# Fitting a minibinder to a charged face of an Rrf2 regulator

How do you get a small protein to grip a surface where acids, arginines and greasy side chains sit side by side? Burying a charge costs water, so each polar group needs a well-placed partner, while the nonpolar patches need covering. That is the problem posed by this site on a BadM/Rrf2 family transcriptional regulator from Pseudomonadota.

Here is the target: MRLTLHTDYALRALIYLALRPDRRASIREIADAHRISENHLVKVVHNLGRGGFVKTTRGRGGGLRLGRPAAEINVGEVVRFTEDDMALVACFQADGPGCALIDACRLQRLLGEALQSFLAVLDGKTLADLVGGAERPAMAARLGFAETGGVTPPAVLTAR

And here is our starting binder, with 64 residues and four helices: DKQFYLNMSYKQRERLLEKAIKKGNKEAEELLKYYLKNRGKGEHKMFKRFREEFAEFMVRLAAQ

Structure prediction before any mutation:
């Protein structure tokens, strides 16, 4: 079991925006930097906007930015918001096919504890924790940002 | 039991509240209204409060 592609793209988009929070970015710019599908990212960004994780401004000087400071964006909340379903197995679904061992199923209890632990780790971290520290300059360089006052192409929506 | 509901995605919570609303549950309606009104602010404290209140609601509902 793994996080969905939707959640993966959501986290990548948020990381991109957190590395340069004072600049707006286009969806195309983010997709190019991460080498991911622009069409998929459109849906992801729309969903993130519904949860207040990003803010979209149209028109001249518009684009995407974080909806709140990176230190206020909890990783566990993003995952819960972007996943359709956290059911690891069919018997976690409220209206699923059920389990013959219901109430006595050790596997169901074990997987429930694993899911709780997974979410607890994520709940302990913010977006700022993901983009901070000694690795921040390397991440910025790999996504195509200027390293030291140099000029890389600005966000597409701010070029004019 | 309570932890089961705490582990859900927000989409799972919405679907369960919608089902309860269809059965006339006013508390479910108020809880979903609160979430939908406030989720666009992106505040962790609001999301956390919603998760706790949802889990307590579901435990009460299951006890009926």
């Amino acid at each position: 079991m793994r996080l969905t592609l939707h959640t993966d793209y959501a986290l990548r988009a948020l990381i991109y925006l957190a590395l340069r929070p004072d600049r707006r970015a286009s969806i195309r710019e983010i997709a190019d930097a991460h080498r991911i599908s622009e069409n998929h990212l459109v849906k992801v960004v729309h969903n993130l906007g519904r949860g207040g994780f990003v803010k979209t401004t149209r028109g001249r000087g518009g684009g995407l930015r974080l909806g709140r400071p990176a230190a206020e964006i909890n990783v566990g909340e993003v995952v819960r918001f972007t996943e359709d379903d956290m059911a690891l197995v069919a018997c976690f679904q409220a209206d699923g096919p059920g389990c013959a061992l219901i109430d006595a199923c050790r596997l169901q209890r074990l997987l429930g504890e694993a899911l709780q632990s997974f979410l607890a780790v994520l709940d302990g971290k913010t977006l700022a924790d993901l983009v901070g520290g000694a690795e921040r300059p390397a991440m910025a360089a790999r996504l195509g940002f200027a390293e030291t006052g140099g000029v890389t192409p600005p966000a597409v929506l701010t070029a004019r | 039991d309570k932890q089961f509901y705490l582990n859900m995605s927000y989409k799972q919570r919405e679907r369960l509240l919608e089902k309860a609303i269809k059965k006339g549950n006013k508390e479910a309606e108020e809880l979903l209204k609160y979430y939908l009104k406030n989720r666009g602010k992106g505040e962790h404290k609001m999301f956390k409060r919603f998760r706790e209140e949802f889990a307590e609601f579901m435990v009460r509902l299951a006890a009926q």

Every structure and binding effect we discuss is a model's prediction, and none is an experimental finding. We compare each variant with the parent sequence, meaning the best design up to that point. Replacements always refer to the binder.

## 1. K11N and G40H

We begin with Lys11, in binder helix 2, which rests against target Asp84. Gly40, in helix 3, only grazes target Arg50, Gly51 and Gly52.

Predicted affinity is higher, so both replacements enter the parent sequence. Asn11 adds a hydrogen bond to Asp84, His40 stays peripheral, and binder Lys41 gains a backbone hydrogen bond to target Arg68. The short amide may suit Asp84 well, but we cannot divide the credit.

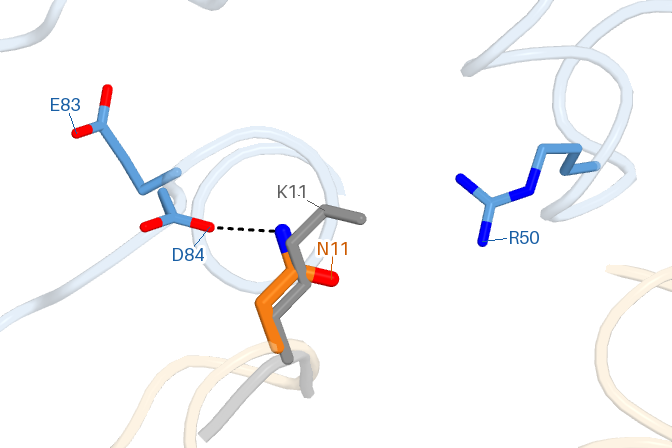
K11N near target Arg50, Glu83 and Asp84, with the old side chain gray, the new one orange and target residues blue. Throughout, dashed lines are the polar contacts of just the one model drawn; the text follows the consensus of the predictions, so the two can differ.

## 2. R15K and E43T

Binder Arg15, in helix 2, holds target Asp84 through both a salt bridge and a hydrogen bond to its backbone. Glu43, in the loop before helix 4, pairs with target Arg68.

This variant scores below the parent sequence. Lys15 keeps the salt bridge without the hydrogen bond, Thr43 finds no lasting partner, and the neighboring backbone contacts rearrange. Either replacement could be responsible.

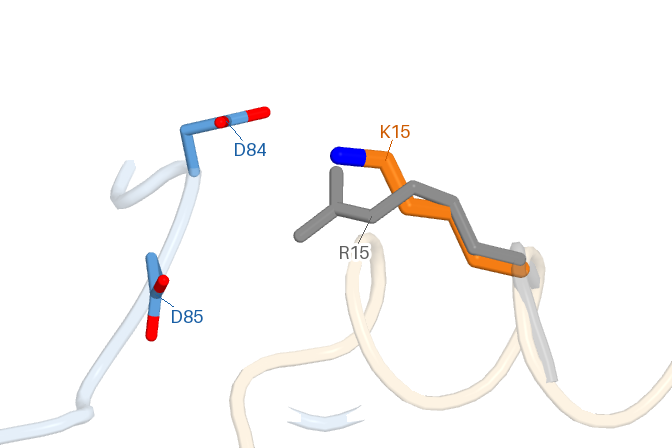
R15K beside target Asp84 and Asp85.

## 3. R13M and E43S

Binder Arg13, in helix 2, sits near the like charge of target Arg80, while Glu43 forms its salt bridge with target Arg68.

Predicted binding is essentially unchanged, and we keep the parent sequence. Met13 makes no stable contact and Ser43 hardly reaches Arg68. Perhaps relief from repulsion offsets the lost ion pair.

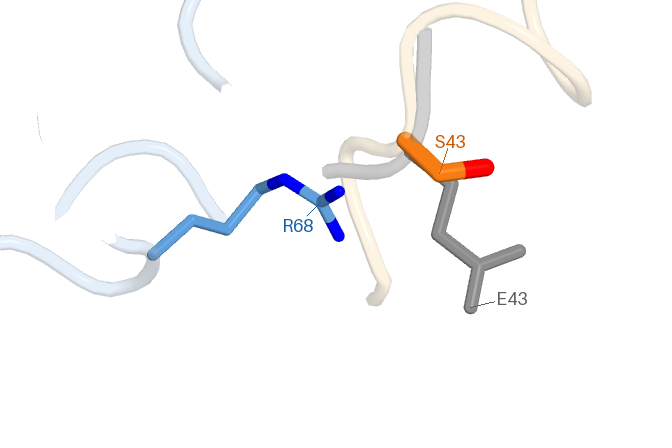
E43S beside target Arg68.

## 4. E43S

Now take the serine alone, again replacing the binder's partner for target Arg68.

Predicted affinity is lower. The salt bridge goes, and binder Gly42 trades its backbone hydrogen bond with target Gly51 for one with Arg68. So the acid seems useful, and R13M may have compensated in the previous variant. Be cautious about why, though, because Arg13 moves away from target Arg80 here too.

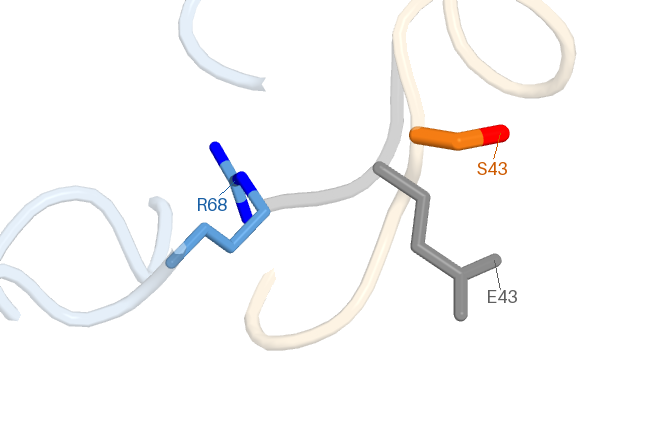
E43S as a single replacement, with target Arg68.

## 5. R39K

Binder Arg39, in helix 3, lies against target Arg50 even though both are positive.

The lysine variant comes out behind in the prediction. Lys39 retains the nearby like charge but loses the packing. Flat guanidinium groups can stack on one another, which may be what lysine fails to reproduce.

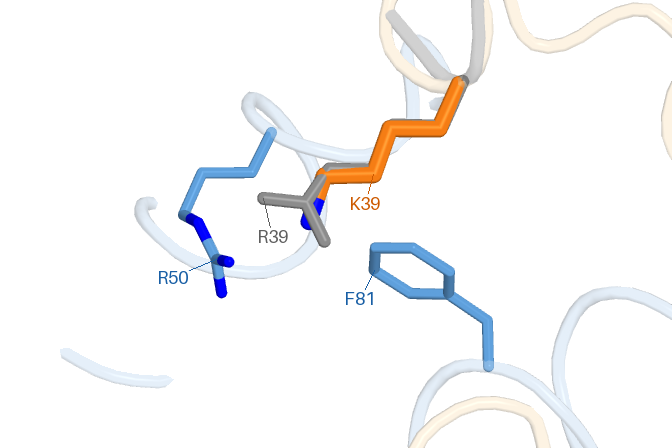
R39K near target Arg50 and Phe81.

## 6. M8H and N11L

Met8, in the binder's first connecting loop, just brushes target Arg80 and Met86. Asn11 hydrogen-bonds to target Asp84.

Predicted binding is greatly reduced. His8 remains marginal, and Leu11 touches Asp84 but cannot hydrogen-bond through its side chain. Binder Arg15 also lets go of Asp84, and Gln12 loses its hydrogen bond to target Asp85. Leucine plausibly upsets this polar network, although His8 may contribute.

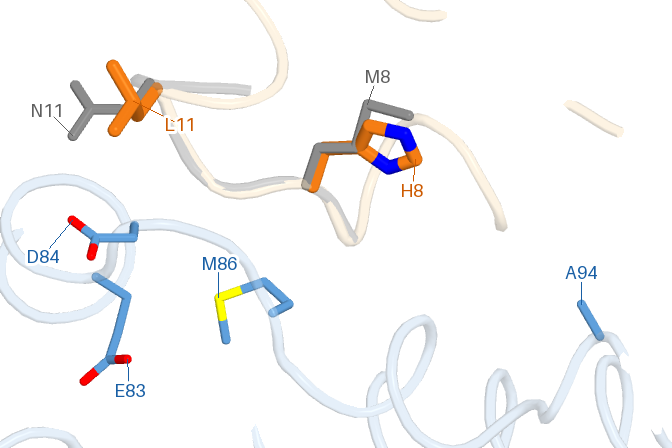
N11L and M8H with target Glu83, Asp84, Met86 and Ala94.

## 7. Y10T and R39E

Binder Tyr10, in helix 2, hydrogen-bonds to target Glu77, makes a backbone hydrogen bond with Arg80, and lies against Arg80 and Phe81. Binder Arg39 leans on target Arg50.

The pair scores far below the parent sequence, and the model cannot place the binder reliably. Losing the aromatic ring could matter, as could reversing the charge, but we have no trustworthy contacts to read.

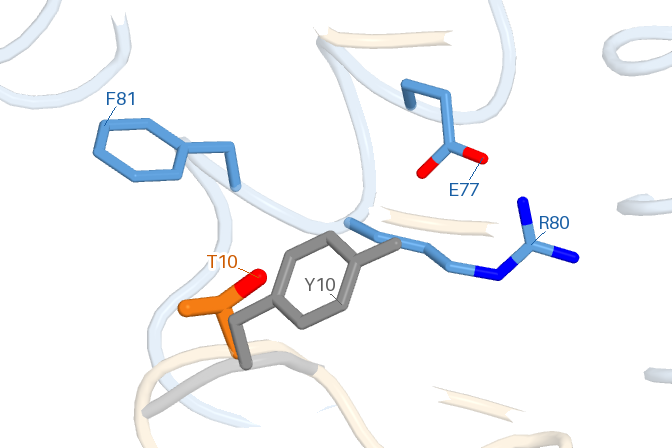
Y10T overlaid on the parent's pose, with target Glu77, Arg80 and Phe81.

## 8. R39I

Here a branched, neutral side chain replaces the binder arginine that lies against target Arg50.

Predicted affinity is much lower. Yet Ile39 contacts target Arg50 and Phe81, and binder Glu14 gains a salt bridge to Arg50. These contacts do not explain the drop. Together with the lysine result, it suggests a preference for arginine itself that neither charge nor packing alone satisfies.

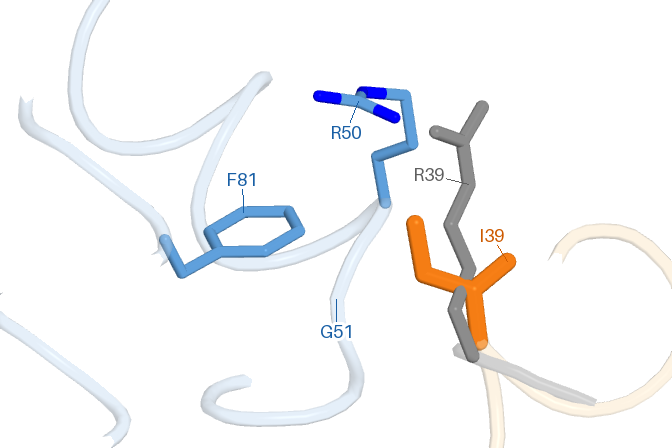
R39I with target Arg50, Gly51 and Phe81.

## 9. R15H

We return to binder Arg15, which grips both the carboxylate and the backbone of target Asp84.

With histidine, predicted binding is reduced. His15 leaves Asp84 and only skims target Asp95, while binder Gln12 loses its hydrogen bond to target Asp85. Histidine is shorter and mostly neutral, so it probably lacks both the reach and the charge.

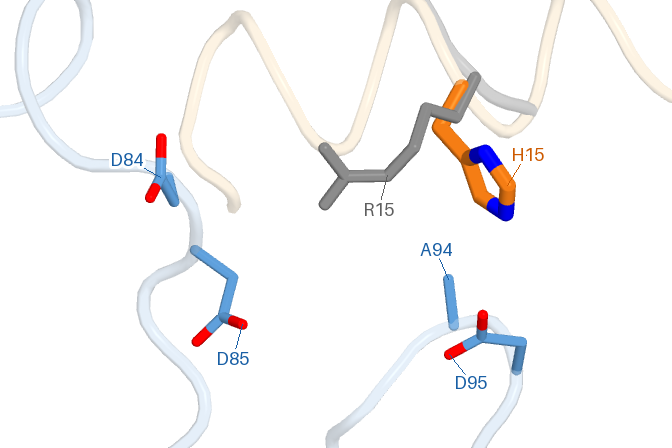
R15H among target Asp84, Asp85, Ala94 and Asp95.

## 10. R15Q and E43M

These replacements neutralize binder Arg15 and Glu43, the salt-bridge partners of target Asp84 and Arg68, respectively.

The variant falls far behind in the prediction, with no dependable binding arrangement. That fits the losses seen when either position changes alone, though we cannot say which matters more here.

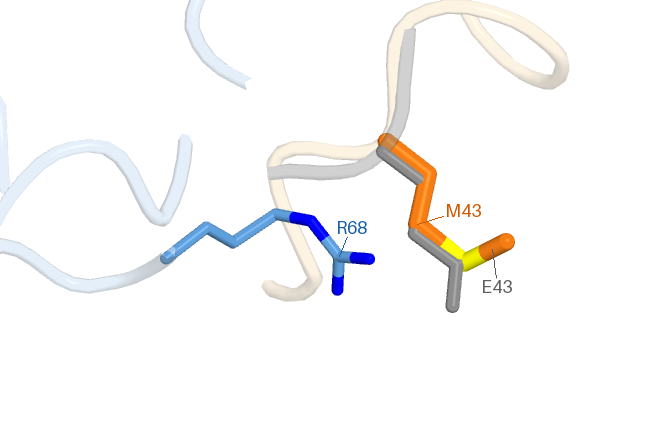
E43M with target Arg68.

## 11. N7L and H40K

Asn7, in binder helix 1, hydrogen-bonds to the backbone of target Gly112 and nestles against Leu115, Gln116 and Leu119. Binder His40 hovers near target Arg50, Gly51 and Gly52.

Predicted affinity is lower. Leu7 packs against the same target helix but gives up the hydrogen bond and Leu119. Lys40 settles against Arg50 and Gly52, and binder Gly42 loses its bond to Gly51. Lost hydrogen bonds or the added charge could account for this.

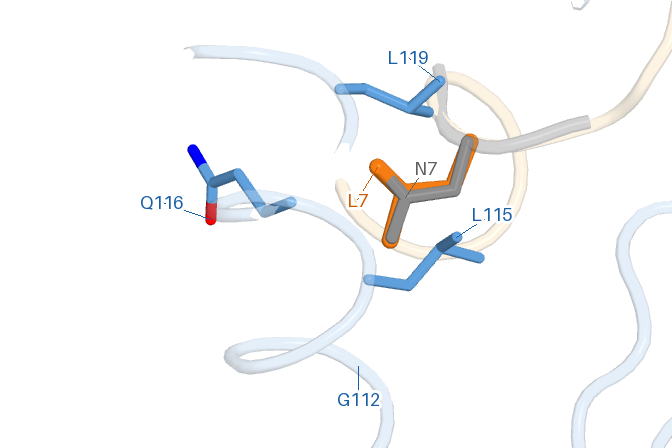
N7L against target Gly112, Leu115, Gln116 and Leu119.

## 12. Y35I and R51E

Tyr35, in binder helix 3, is at the fringe of target Phe81. Arg51, in binder helix 4, forms a salt bridge with target Glu77 and rests on Arg80.

This one scores far below the parent sequence. Neither new residue holds a contact, and binder Gln3, Asn7 and Tyr10 all lose hydrogen bonds. An acid facing Glu77 is a likely culprit, but replacing Tyr35 could also disturb the binder's fold.

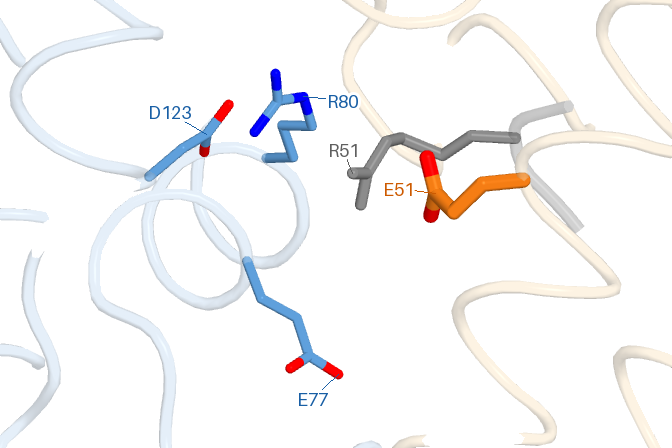
R51E with target Glu77, Arg80 and Asp123.

## 13. S9Q

Binder Ser9, in the loop before helix 2, hydrogen-bonds to the backbone of target Glu83 and Asp84.

Predicted binding is sharply reduced. Gln9 keeps the bond to Asp84 and touches Asp85, but loses Glu83. Binder Tyr10 loses its backbone bond to target Arg80, and helix 1 sheds contacts too. The longer side chain seems to push apart backbones that need to sit close.

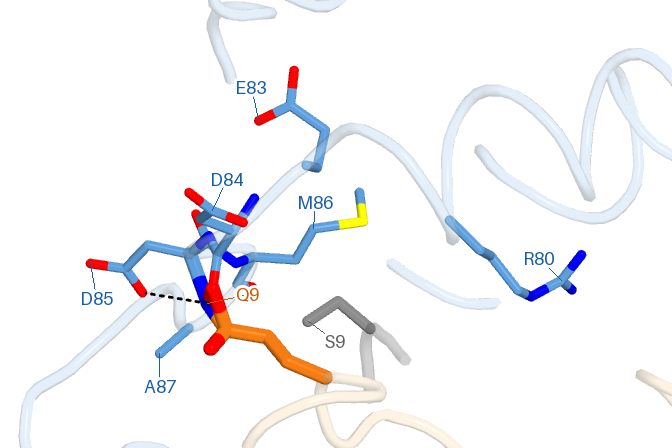
S9Q with target Arg80, Glu83, Asp84, Asp85, Met86 and Ala87.

## 14. H40Y and F47M

Binder His40 is at the rim, by target Arg50, Gly51 and Gly52. Phe47, in binder helix 4, covers target Phe53, Glu77 and Phe81.

Predicted affinity is much lower, and no convincing complex emerges. Flexible methionine may be a poor substitute for a ring on that aromatic patch, though the bulkier Tyr40 could also interfere.

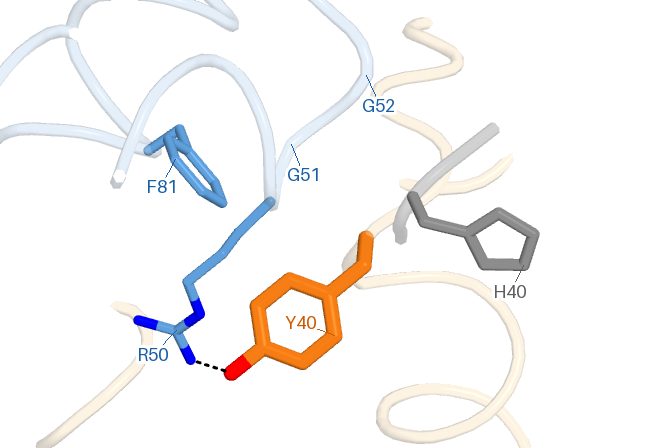
H40Y near target Arg50, Gly51, Gly52 and Phe81.

## 15. Q3M

Gln3, early in binder helix 1, touches target Gln116 and hydrogen-bonds to it.

The methionine variant comes out ahead in the prediction and becomes the parent sequence. Met3 gives up the hydrogen bond and lies along target Gly112, Glu113 and Gln116. Glycine leaves the helix surface open, and covering it is probably worth more than a polar bond that competes with water.

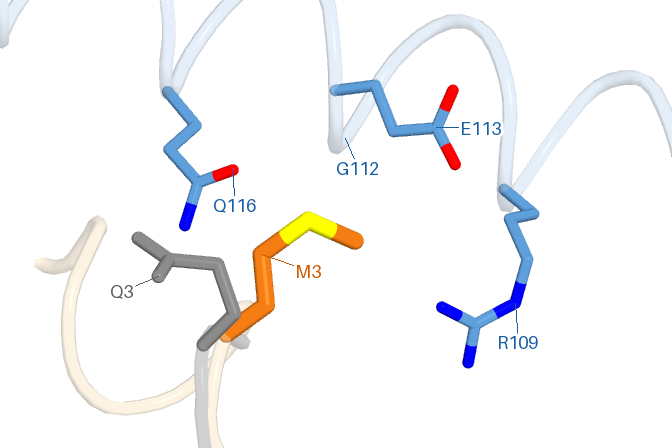
Q3M along target Arg109, Gly112, Glu113 and Gln116.

## 16. R51M

Consider binder Arg51 alone, with its salt bridge to target Glu77 and its packing against Arg80.

Methionine scores below the parent sequence. It preserves the packing and removes the like charge, but forfeits the salt bridge. Binder Tyr10 also loses its hydrogen bond to Glu77, and Glu43 its pairing with target Arg68. As with R51E, the result suggests that Glu77 favors a positive partner.

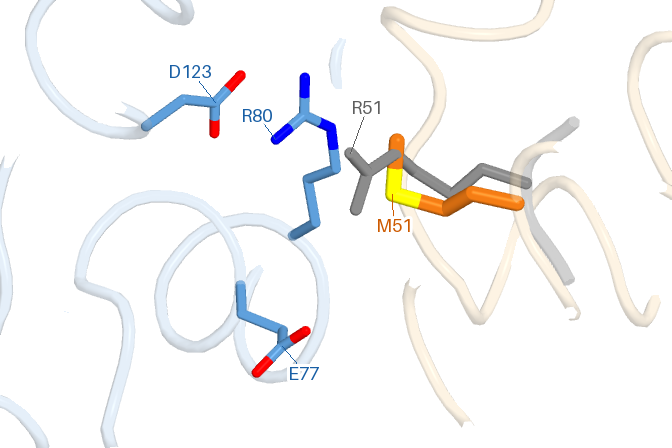
R51M with target Glu77, Arg80 and Asp123.

## 17. D1I and K41E

Asp1, at the binder's tip, scarcely reaches target Arg109. Binder Lys41, in helix 3, makes a backbone hydrogen bond to target Arg68.

Predicted binding is greatly reduced. Ile1 has no steady partner, and Glu41 barely meets Arg68. Binder Glu43 loses its salt bridge to Arg68, and Gly42 its bond to target Gly51. The new acid may reposition this loop, but we cannot rule out D1I.

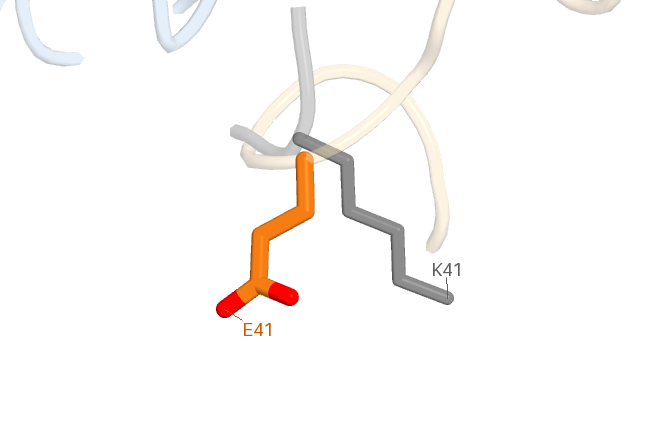
K41E, with no target residue near enough to be drawn.

## 18. Y10F

This replacement removes only the hydroxyl of binder Tyr10, which hydrogen-bonds to target Glu77 while the ring lies on Arg80 and Phe81.

Predicted affinity is lower. Phe10 retains the packing and the backbone bond to Arg80, losing just the bond to Glu77. That points fairly cleanly to a useful role for the hydroxyl.

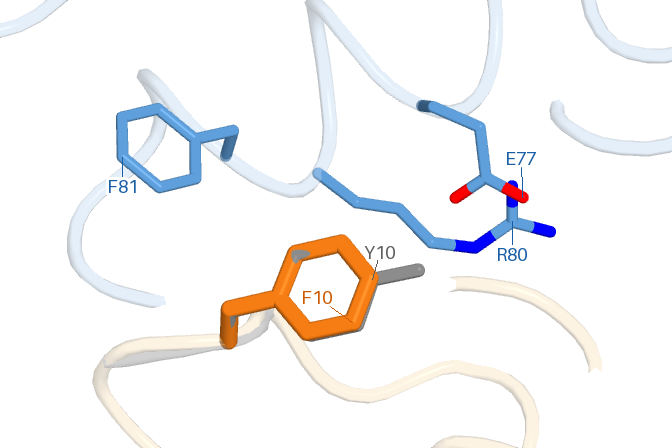
Y10F with target Glu77, Arg80 and Phe81.

## What this target asks of a binder

The best design carries Q3M, K11N and G40H. It scores far above the start in the prediction, and its interface is modelled with confidence.

Its sequence is: DKMFYLNMSYNQRERLLEKAIKKGNKEAEELLKYYLKNRHKGEHKMFKRFREEFAEFMVRLAAQ

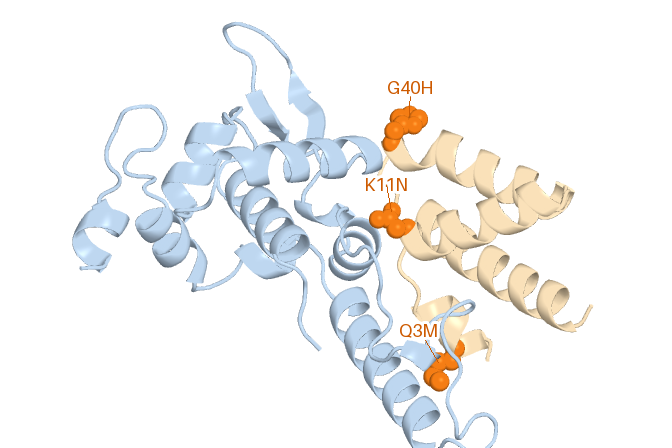
The final complex, with the target pale blue, the binder pale orange and the side chains that differ from the start as orange spheres.

At the center, the predictions favor binder Tyr10, whose ring covers target Phe81 and whose hydroxyl reaches Glu77, with binder Arg51 supplying that acid's countercharge. Binder Phe47 covers target Phe53 and Phe81, although it is never tested alone.

Along the target's acidic loop, from Glu83 to Asp85, they favor a small hydrogen-bonding serine at binder position 9 and an arginine at 15, supported by the amides of Asn11 and Gln12. On the target helix around Gly112, they favor methionine at binder position 3, with Asn7 bonding to the backbone. At the other edge, they favor binder Glu43 opposite target Arg68 and, surprisingly, binder Arg39 beside target Arg50.

By these predictions, we should avoid lengthening position 9, removing the hydroxyl at 10, or taking the charge from 15, 43 or 51. We should also hesitate to replace an arginine merely because it lies near another one, and check whether any new contact comes at the expense of hydrogen bonds nearby.